The target is the head completion/stabilization protein from Enterobacteriaceae.

Target sequence: MNHPSMPFSGRGIEYQNVPVKNGISFWPDLNLAEFQKQRALPPNMDNSVMVIALLASVKEINDALGDVVRTHSAKGYATAKDVPGASAGDENELTAQYKKAVYARAKADLMGEFQTIGRRDTIPGQEGSDTRESLLAEASLVLRNMQGYGRVGIYKI

Starting binder, the first working design: SRELLERILEEFGMSEPYVEERMQELGFSPEEIDGLDENFSDRELARFLIRYAMELSRRRRERRQ

The predicted pose of the binder on its target:
Amino acid sequence: MNHPSMPFSGRGIEYQNVPVKNGISFWPDLNLAEFQKQRALPPNMDNSVMVIALLASVKEINDALGDVVRTHSAKGYATAKDVPGASAGDENELTAQYKKAVYARAKADLMGEFQTIGRRDTIPGQEGSDTRESLLAEASLVLRNMQGYGRVGIYKI
Amino acid sequence: SRELLERILEEFGMSEPYVEERMQELGFSPEEIDGLDENFSDRELARFLIRYAMELSRRRRERRQ
Repeated sequence: MNHPSMPFSGRGIEYQNVPVKNGISFWPDLNLAEFQKQRALPPNMDNSVMVIALLASVKEINDALGDVVRTHSAKGYATAKDVPGASAGDENELTAQYKKAVYARAKADLMGEFQTIGRRDTIPGQEGSDTRESLLAEASLVLRNMQGYGRVGIYKI
Repeated sequence: SRELLERILEEFGMSEPYVEERMQELGFSPEEIDGLDENFSDRELARFLIRYAMELSRRRRERRQ
């Protein structure tokens, strides 16, 4: 029917490439445009709302991943990007998992607060398949994988 | 939660008194504002500050109309 859908095709949708610094040198910085595109957030959402959600998500995820950083650093990897694994574009396996967890967790918070403020306000971010609960579950699963549950071969199932 | 608040304030170049003044203008309760320093877990702080930012965003949109 159509060519493959591209988020950037010339509809005039404009996301801003605003970096959000991580604070932990091992993990990559985050990016508002990347967050909006991956989680289908509206382009007109205030940047400050998204930055606060990202910073809170980063702190929570980084606190949960302290042992992961220590383990990889002991192997001599200064950053997640240095860790061997599959790669595509600017991401490798570890950085992609990290960003997936951060962005899922951040959107879960955004959805929770929209529901608290008022249900009569429709937000574009609710149009997808994401729910707060599914985003929390996604983030938890990715964190468990990064923490090494997949490494012990659970999981031989 | 203090570490998270300081990180957010640093990102926006804001002081805590400035944020508290804005929260009063938006109608946040004294209990909510006092929680910034002592009572919030990181999760509670995140929810609170996201709600604050959403209210600012809503006010700005209403002003443009």

Every structure here is computed rather than measured, as is every verdict on whether binding rises, falls or holds steady.

The binder's E3 rests against target K59, and its R47 against target E113. Which better describes the E3→L + R47→N variant: a stronger predicted binder than the working design, or a weaker one?

A much weaker one. N47 still reaches E113, but L3 finds no steady partner. Each edit removes a charge that lay beside an opposite charge on the target, so lost attraction is a plausible cause.

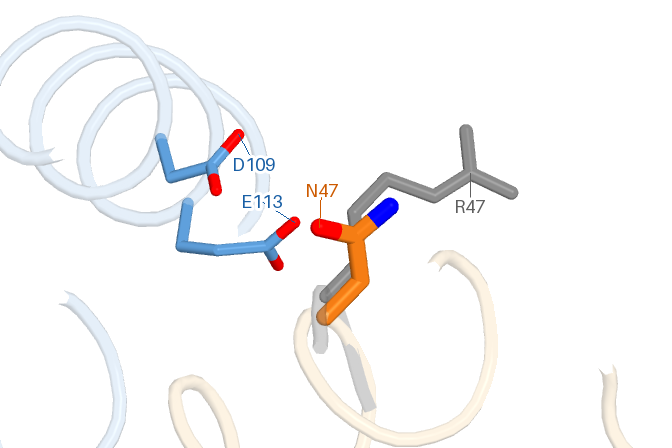
R47→N near target D109 and E113, with the old side chain gray, the new one orange and target residues blue. Only one of the repeated predictions is pictured each time, with dashes for its possible hydrogen bonds; the text goes by what most predictions agree on, which may be fewer bonds.

Binder E11 lies against target L55, binder A53 against V49, and binder M54 across V49, L110, E113, F114 and I117. What happens to predicted binding with E11→Q + A53→I + M54→I?

It gets weaker. Q11 hydrogen-bonds to the target's P19 backbone and adds V51, and I53 adds S48, but I54 keeps only F114 and I117. Binder S57 and R60 both lose target D46, perhaps because the new branched side chains shift that end of the helix.

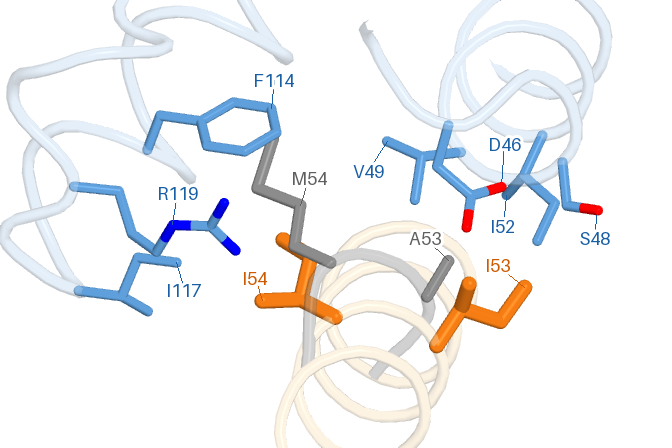
M54→I and A53→I with target D46, S48, V49, I52, F114, I117 and R119.

In the binder's first helix, L4 meets target A56 and K59, while I8 meets target I52 and L55. Does L4→Q + I8→L weaken modelled binding?

Yes, severely. No reliable bound structure emerges, so the new contacts are unknown. Polar glutamine may suit this largely nonpolar patch poorly, though the reshaped side chain at position 8 could also matter.

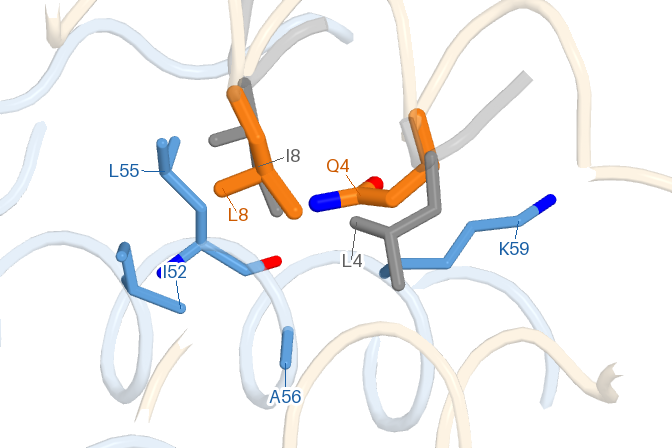
L4→Q and I8→L with target I52, L55, A56 and K59.

Next to those two binder residues, F12 covers target S48, V51 and I52. Can L4→Q + I8→F + F12→R be regarded as beneficial for predicted engagement of the target?

No, it is highly detrimental, and the binder's placement becomes uncertain. A polar group, a bulky ring and a charge all enter a hydrophobic face together, and any of them might disrupt it.

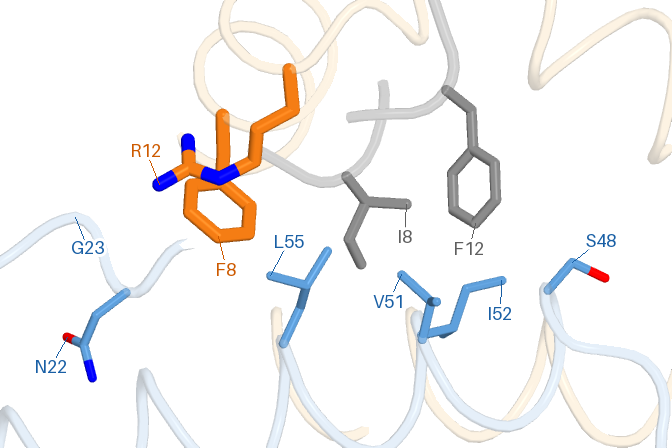
F12→R and I8→F, overlaid on the earlier pose, with target N22, G23, S48, V51, I52 and L55.

Far from L4 and its target partners A56 and K59, binder R60 forms a salt bridge with target D46. Does L4→Q + R60→A leave predicted binding unchanged?

No, it drops sharply, again without a dependable model of the complex. Alanine cannot make the salt bridge, but suspicion also falls on L4→Q, which recurs in these losses.

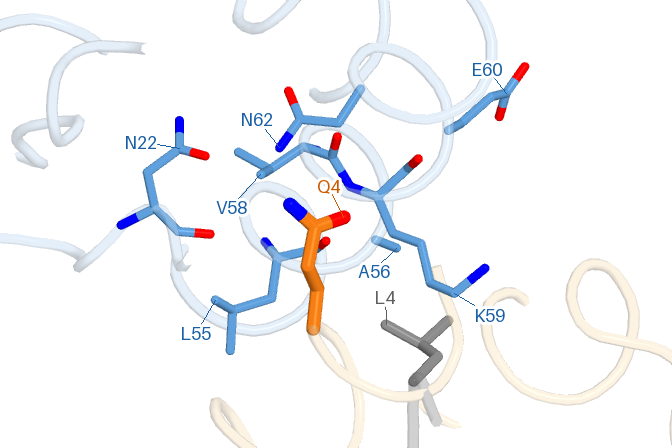
L4→Q, overlaid on the earlier pose, with target N22, L55, A56, V58, K59, E60 and N62.

Binder R7 hydrogen-bonds to the target's K21 backbone and leans on L55, F12 sits on S48, V51 and I52, and R58 only grazes target D121. Is R7→I + F12→H + R58→I predicted to bind more strongly than the working design, or more weakly?

Far more weakly, with no trustworthy arrangement of the two chains. Isoleucine cannot donate arginine's side-chain hydrogen bond, and histidine brings polarity to a greasy spot. Either could contribute.

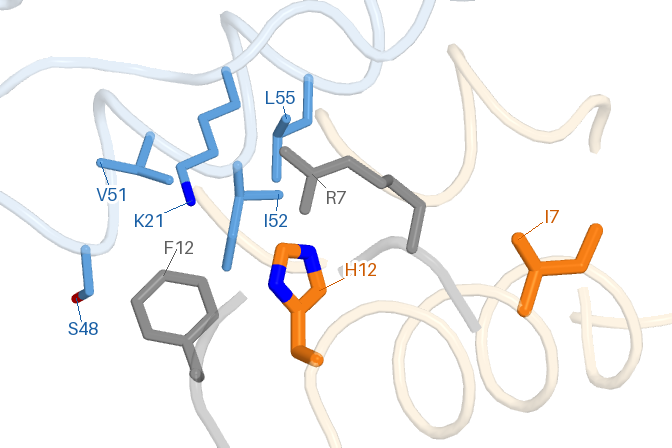
F12→H and R7→I, overlaid on the earlier pose, with target K21, S48, V51, I52 and L55.

Consider again binder F12, on target S48, V51 and I52, and binder R58, at the fringe near D121. What happens to predicted binding if we go with F12→L + R58→K?

It improves greatly, and this variant becomes the working design. L12 keeps the same partners, while K58 merely brushes target R119. Binder R61 now lies near the like-charged R119, and the bridge from binder R60 to D46 disappears, so it seems dispensable. The contacts do not explain the gain. Leucine may fit the patch more comfortably than a rigid ring, but neither edit is tested alone.

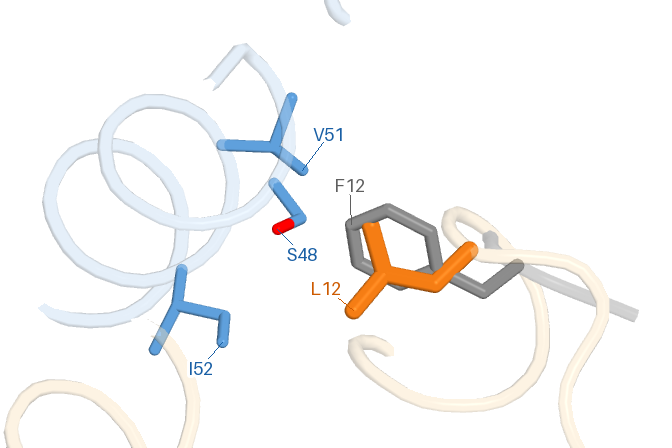
F12→L with target S48, V51 and I52.

Binder A46, in the fourth helix, makes only glancing contact with target I52 and A56, while L4 lies against the same target helix. Does L4→Q + A46→K weaken predicted binding?

Yes, heavily, and the complex cannot be modelled with confidence. A long, charged lysine may not fit where alanine does, although L4→Q could account for the loss by itself.

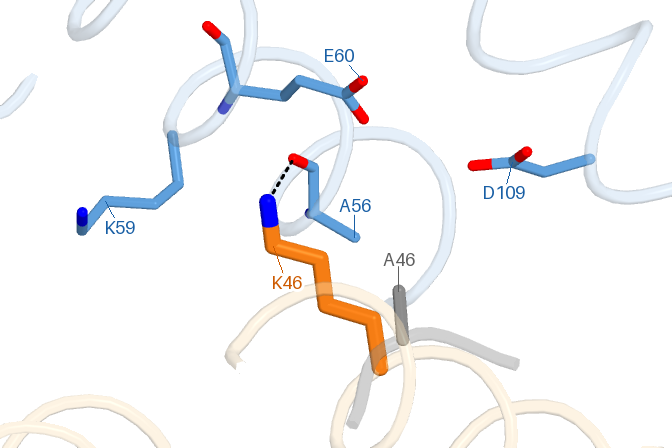
A46→K with target A56, K59, E60 and D109.

Binder R7 bonds to the target's K21 backbone, binder Y52 has no steady target partner, and M54 spans target V49, L110, E113, F114 and I117. Can R7→M + Y52→F + M54→I be regarded as beneficial for predicted engagement?

No, it is roughly neutral, and the working design stays. M7 only skims L55 and K59, F52 still has no steady partner, and I54 keeps methionine's contacts except L110. Unless the effects cancel, the K21 bond is expendable and isoleucine is an adequate hydrophobic substitute at 54.

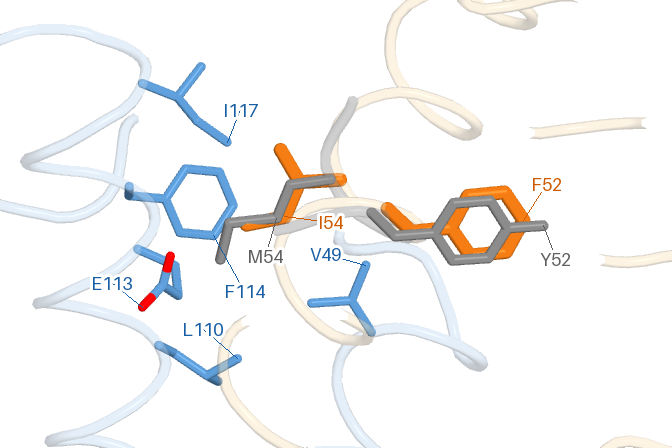
M54→I and Y52→F with target V49, L110, E113, F114 and I117.

Binder E11 now rests on target V51 and L55, binder L49 rests on I52, and binder E55 just reaches I117. Does E11→D + L49→A + E55→Y leave modelled binding unchanged?

No, it falls steeply, leaving no credible bound structure. Aspartate and alanine are both shorter than the residues they replace, so they probably cover less of the target's hydrophobic surface. The tyrosine's part is unclear.

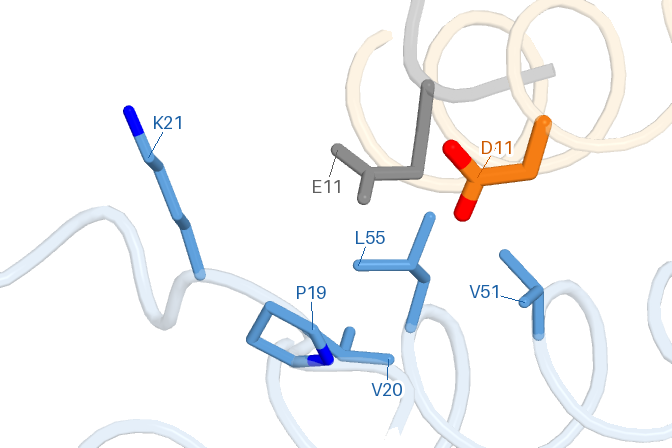
E11→D, overlaid on the earlier pose, with target P19, V20, K21, V51 and L55.

Binder E11 touches target V51 and L55, M23 in the binder's second helix has no steady target contact, and M54 occupies the patch around target F114. Which better describes E11→Q + M23→A + M54→I: a stronger predicted binder than the working design, or a weaker one?

A stronger one, and all three edits join the working design. Q11 keeps its partners and hydrogen-bonds to the target's P19 backbone, while I54 holds V49, E113, F114 and I117. A23 makes no steady contact, and binder R7 trades its K21 bond for contact with target G23.

Glutamine's amide can donate a hydrogen bond where glutamate's carboxylate cannot, which may help. E11→Q + M54→I also appeared in the weaker variant containing A53→I, casting suspicion on that edit, though the designs differ elsewhere too.

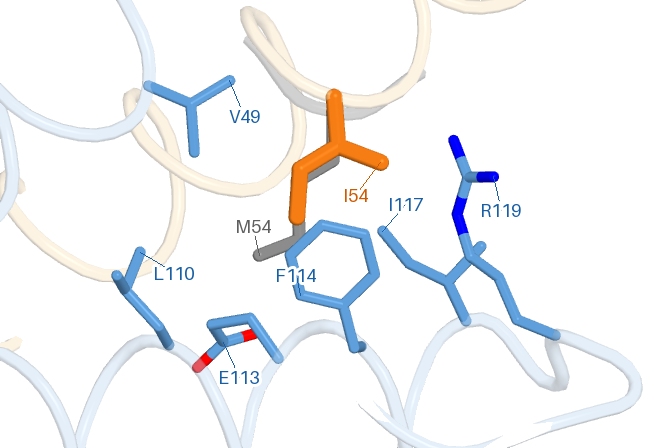
M54→I with target V49, L110, E113, F114, I117 and R119.

Binder D42 forms a salt bridge with target K59, near the like-charged D63. Binder R47 lies on E113, and I54 on V49, E113, F114 and I117. What happens to predicted binding with D42→V + R47→L + I54→T?

It gets much weaker. V42 touches K59 and E60 without a salt bridge, L47 moves to D109, and T54 hardly reaches V49 and I117. Binder R7 gains backbone hydrogen bonds to target K21 and N22, but these apparently cannot offset the lost charge pairing and hydrophobic cover.

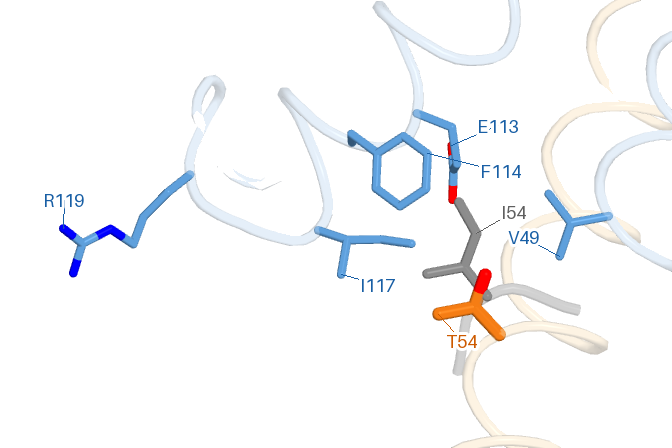
I54→T with target V49, E113, F114, I117 and R119.

Binder L49 sits against target I52, while binder R61 has no steady partner. Does L49→W + R61→Y weaken predicted binding?

Yes, by a wide margin. W49 still touches I52, and Y61 remains unengaged. Binder R60 regains its bridge to D46, but L12 loses target V51, I50 loses I52 and R7 loses G23. The large tryptophan may be pushing its neighbors off the target.

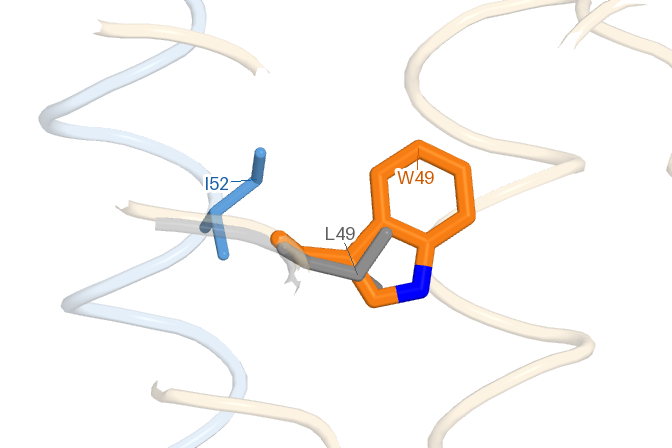
L49→W with target I52.

Binder L12 covers target S48, V51 and I52, D42 pairs with K59, and I54 contacts V49, E113, F114 and I117. Can L12→G + D42→Y + I54→F be regarded as beneficial for modelled engagement?

No, it is strongly detrimental. G12 barely reaches the target, and F54 retains only V49 and F114. Y42 hydrogen-bonds to D63 but forfeits the salt bridge, and binder L4 loses target L55 and A56. Glycine likely leaves a gap and loosens the first helix, while phenylalanine may be the wrong shape for 54.

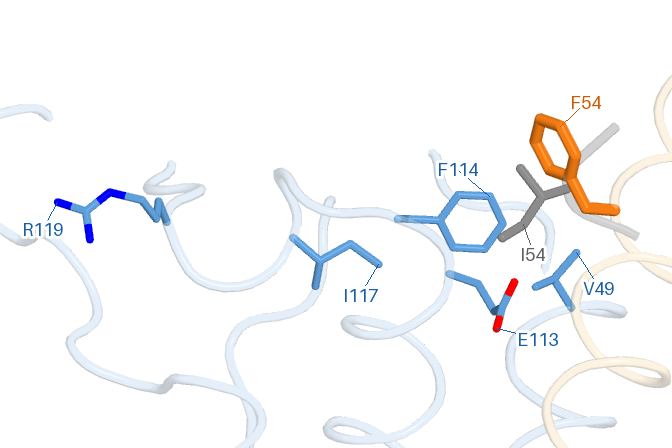
I54→F with target V49, E113, F114, I117 and R119.

Binder E3 now only brushes target K59, and L4 lies on target L55 and A56. Does E3→G + L4→S leave predicted binding unchanged?

No, it goes far down. G3 has no steady contact, S4 only grazes K59, and binder Q11 loses target V51. Small, polar serine probably cannot replace leucine's hydrophobic contact, and both new residues are poorer helix formers.

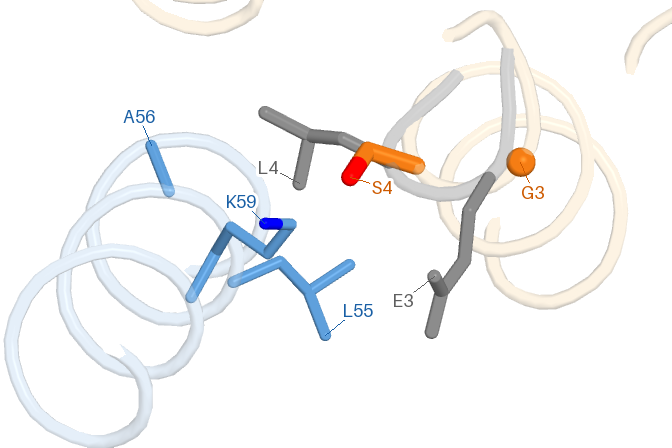
L4→S and E3→G with target L55, A56 and K59.

Binder R7 rests on target G23, binder L49 on I52, and binder E55 lightly on I117. Is R7→Q + L49→T + E55→M a stronger predicted binder than the working design, or a weaker one?

A much weaker one, with no convincing placement on the target. Since an earlier variant tolerated losing R7, the smaller, more polar threonine at 49 is a reasonable suspect, though the edits cannot be separated.

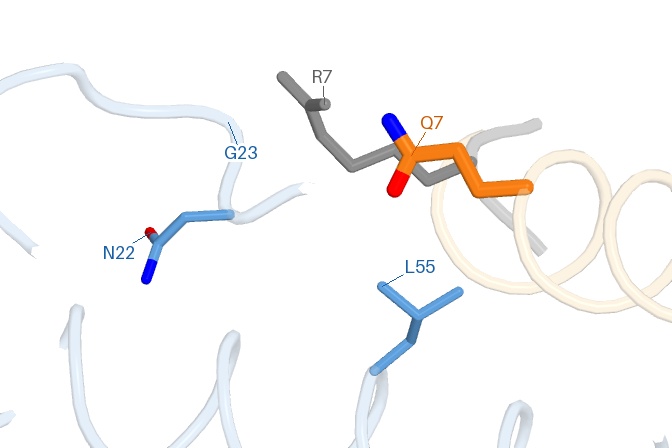
R7→Q, overlaid on the earlier pose, with target N22, G23 and L55.

The best design overall carries E11→Q + F12→L + M23→A + M54→I + R58→K. It is predicted to bind far better than the starting binder, with a confidently modelled interface.

Final sequence: SRELLERILEQLGMSEPYVEERAQELGFSPEEIDGLDENFSDRELARFLIRYAIELSKRRRERRQ

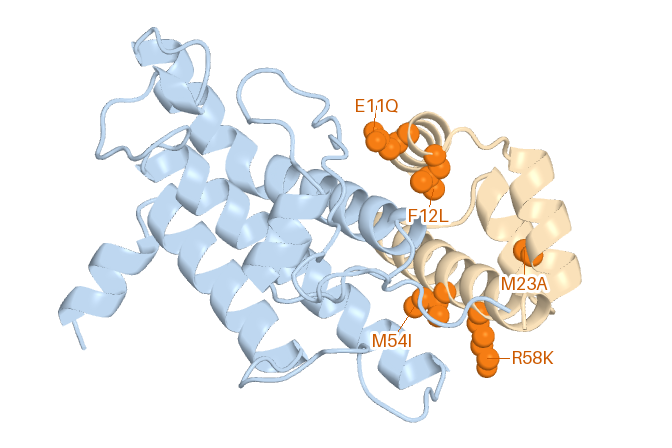
The whole final complex, target pale blue and binder pale orange, with side chains that differ from the start as orange spheres.

The predictions favor medium-sized aliphatic side chains along the target helix bearing V49, V51, I52, L55 and A56. Binder L4, I8 and L12 supply them from the first helix, and L49 and I50 from the fourth, beside a small A53. Binder position 54 suits isoleucine or methionine against target V49, F114 and I117. Around this core, the favored design places binder Q11 by the target's P19 backbone, D42 against K59, R43 against E60 and D109, and R47 and R51 against E113. The binder's R7 hydrogen bond and R60 salt bridge appear optional.

The predictions disfavor polar or tiny residues at binder positions 4 and 12, smaller or much bulkier ones at 49, threonine or phenylalanine at 54, and loss of charge at 42 or 47. Because every variant combines edits, these preferences are inferences from patterns, best supported at positions 4 and 49, where each of several replacements accompanies a large predicted loss.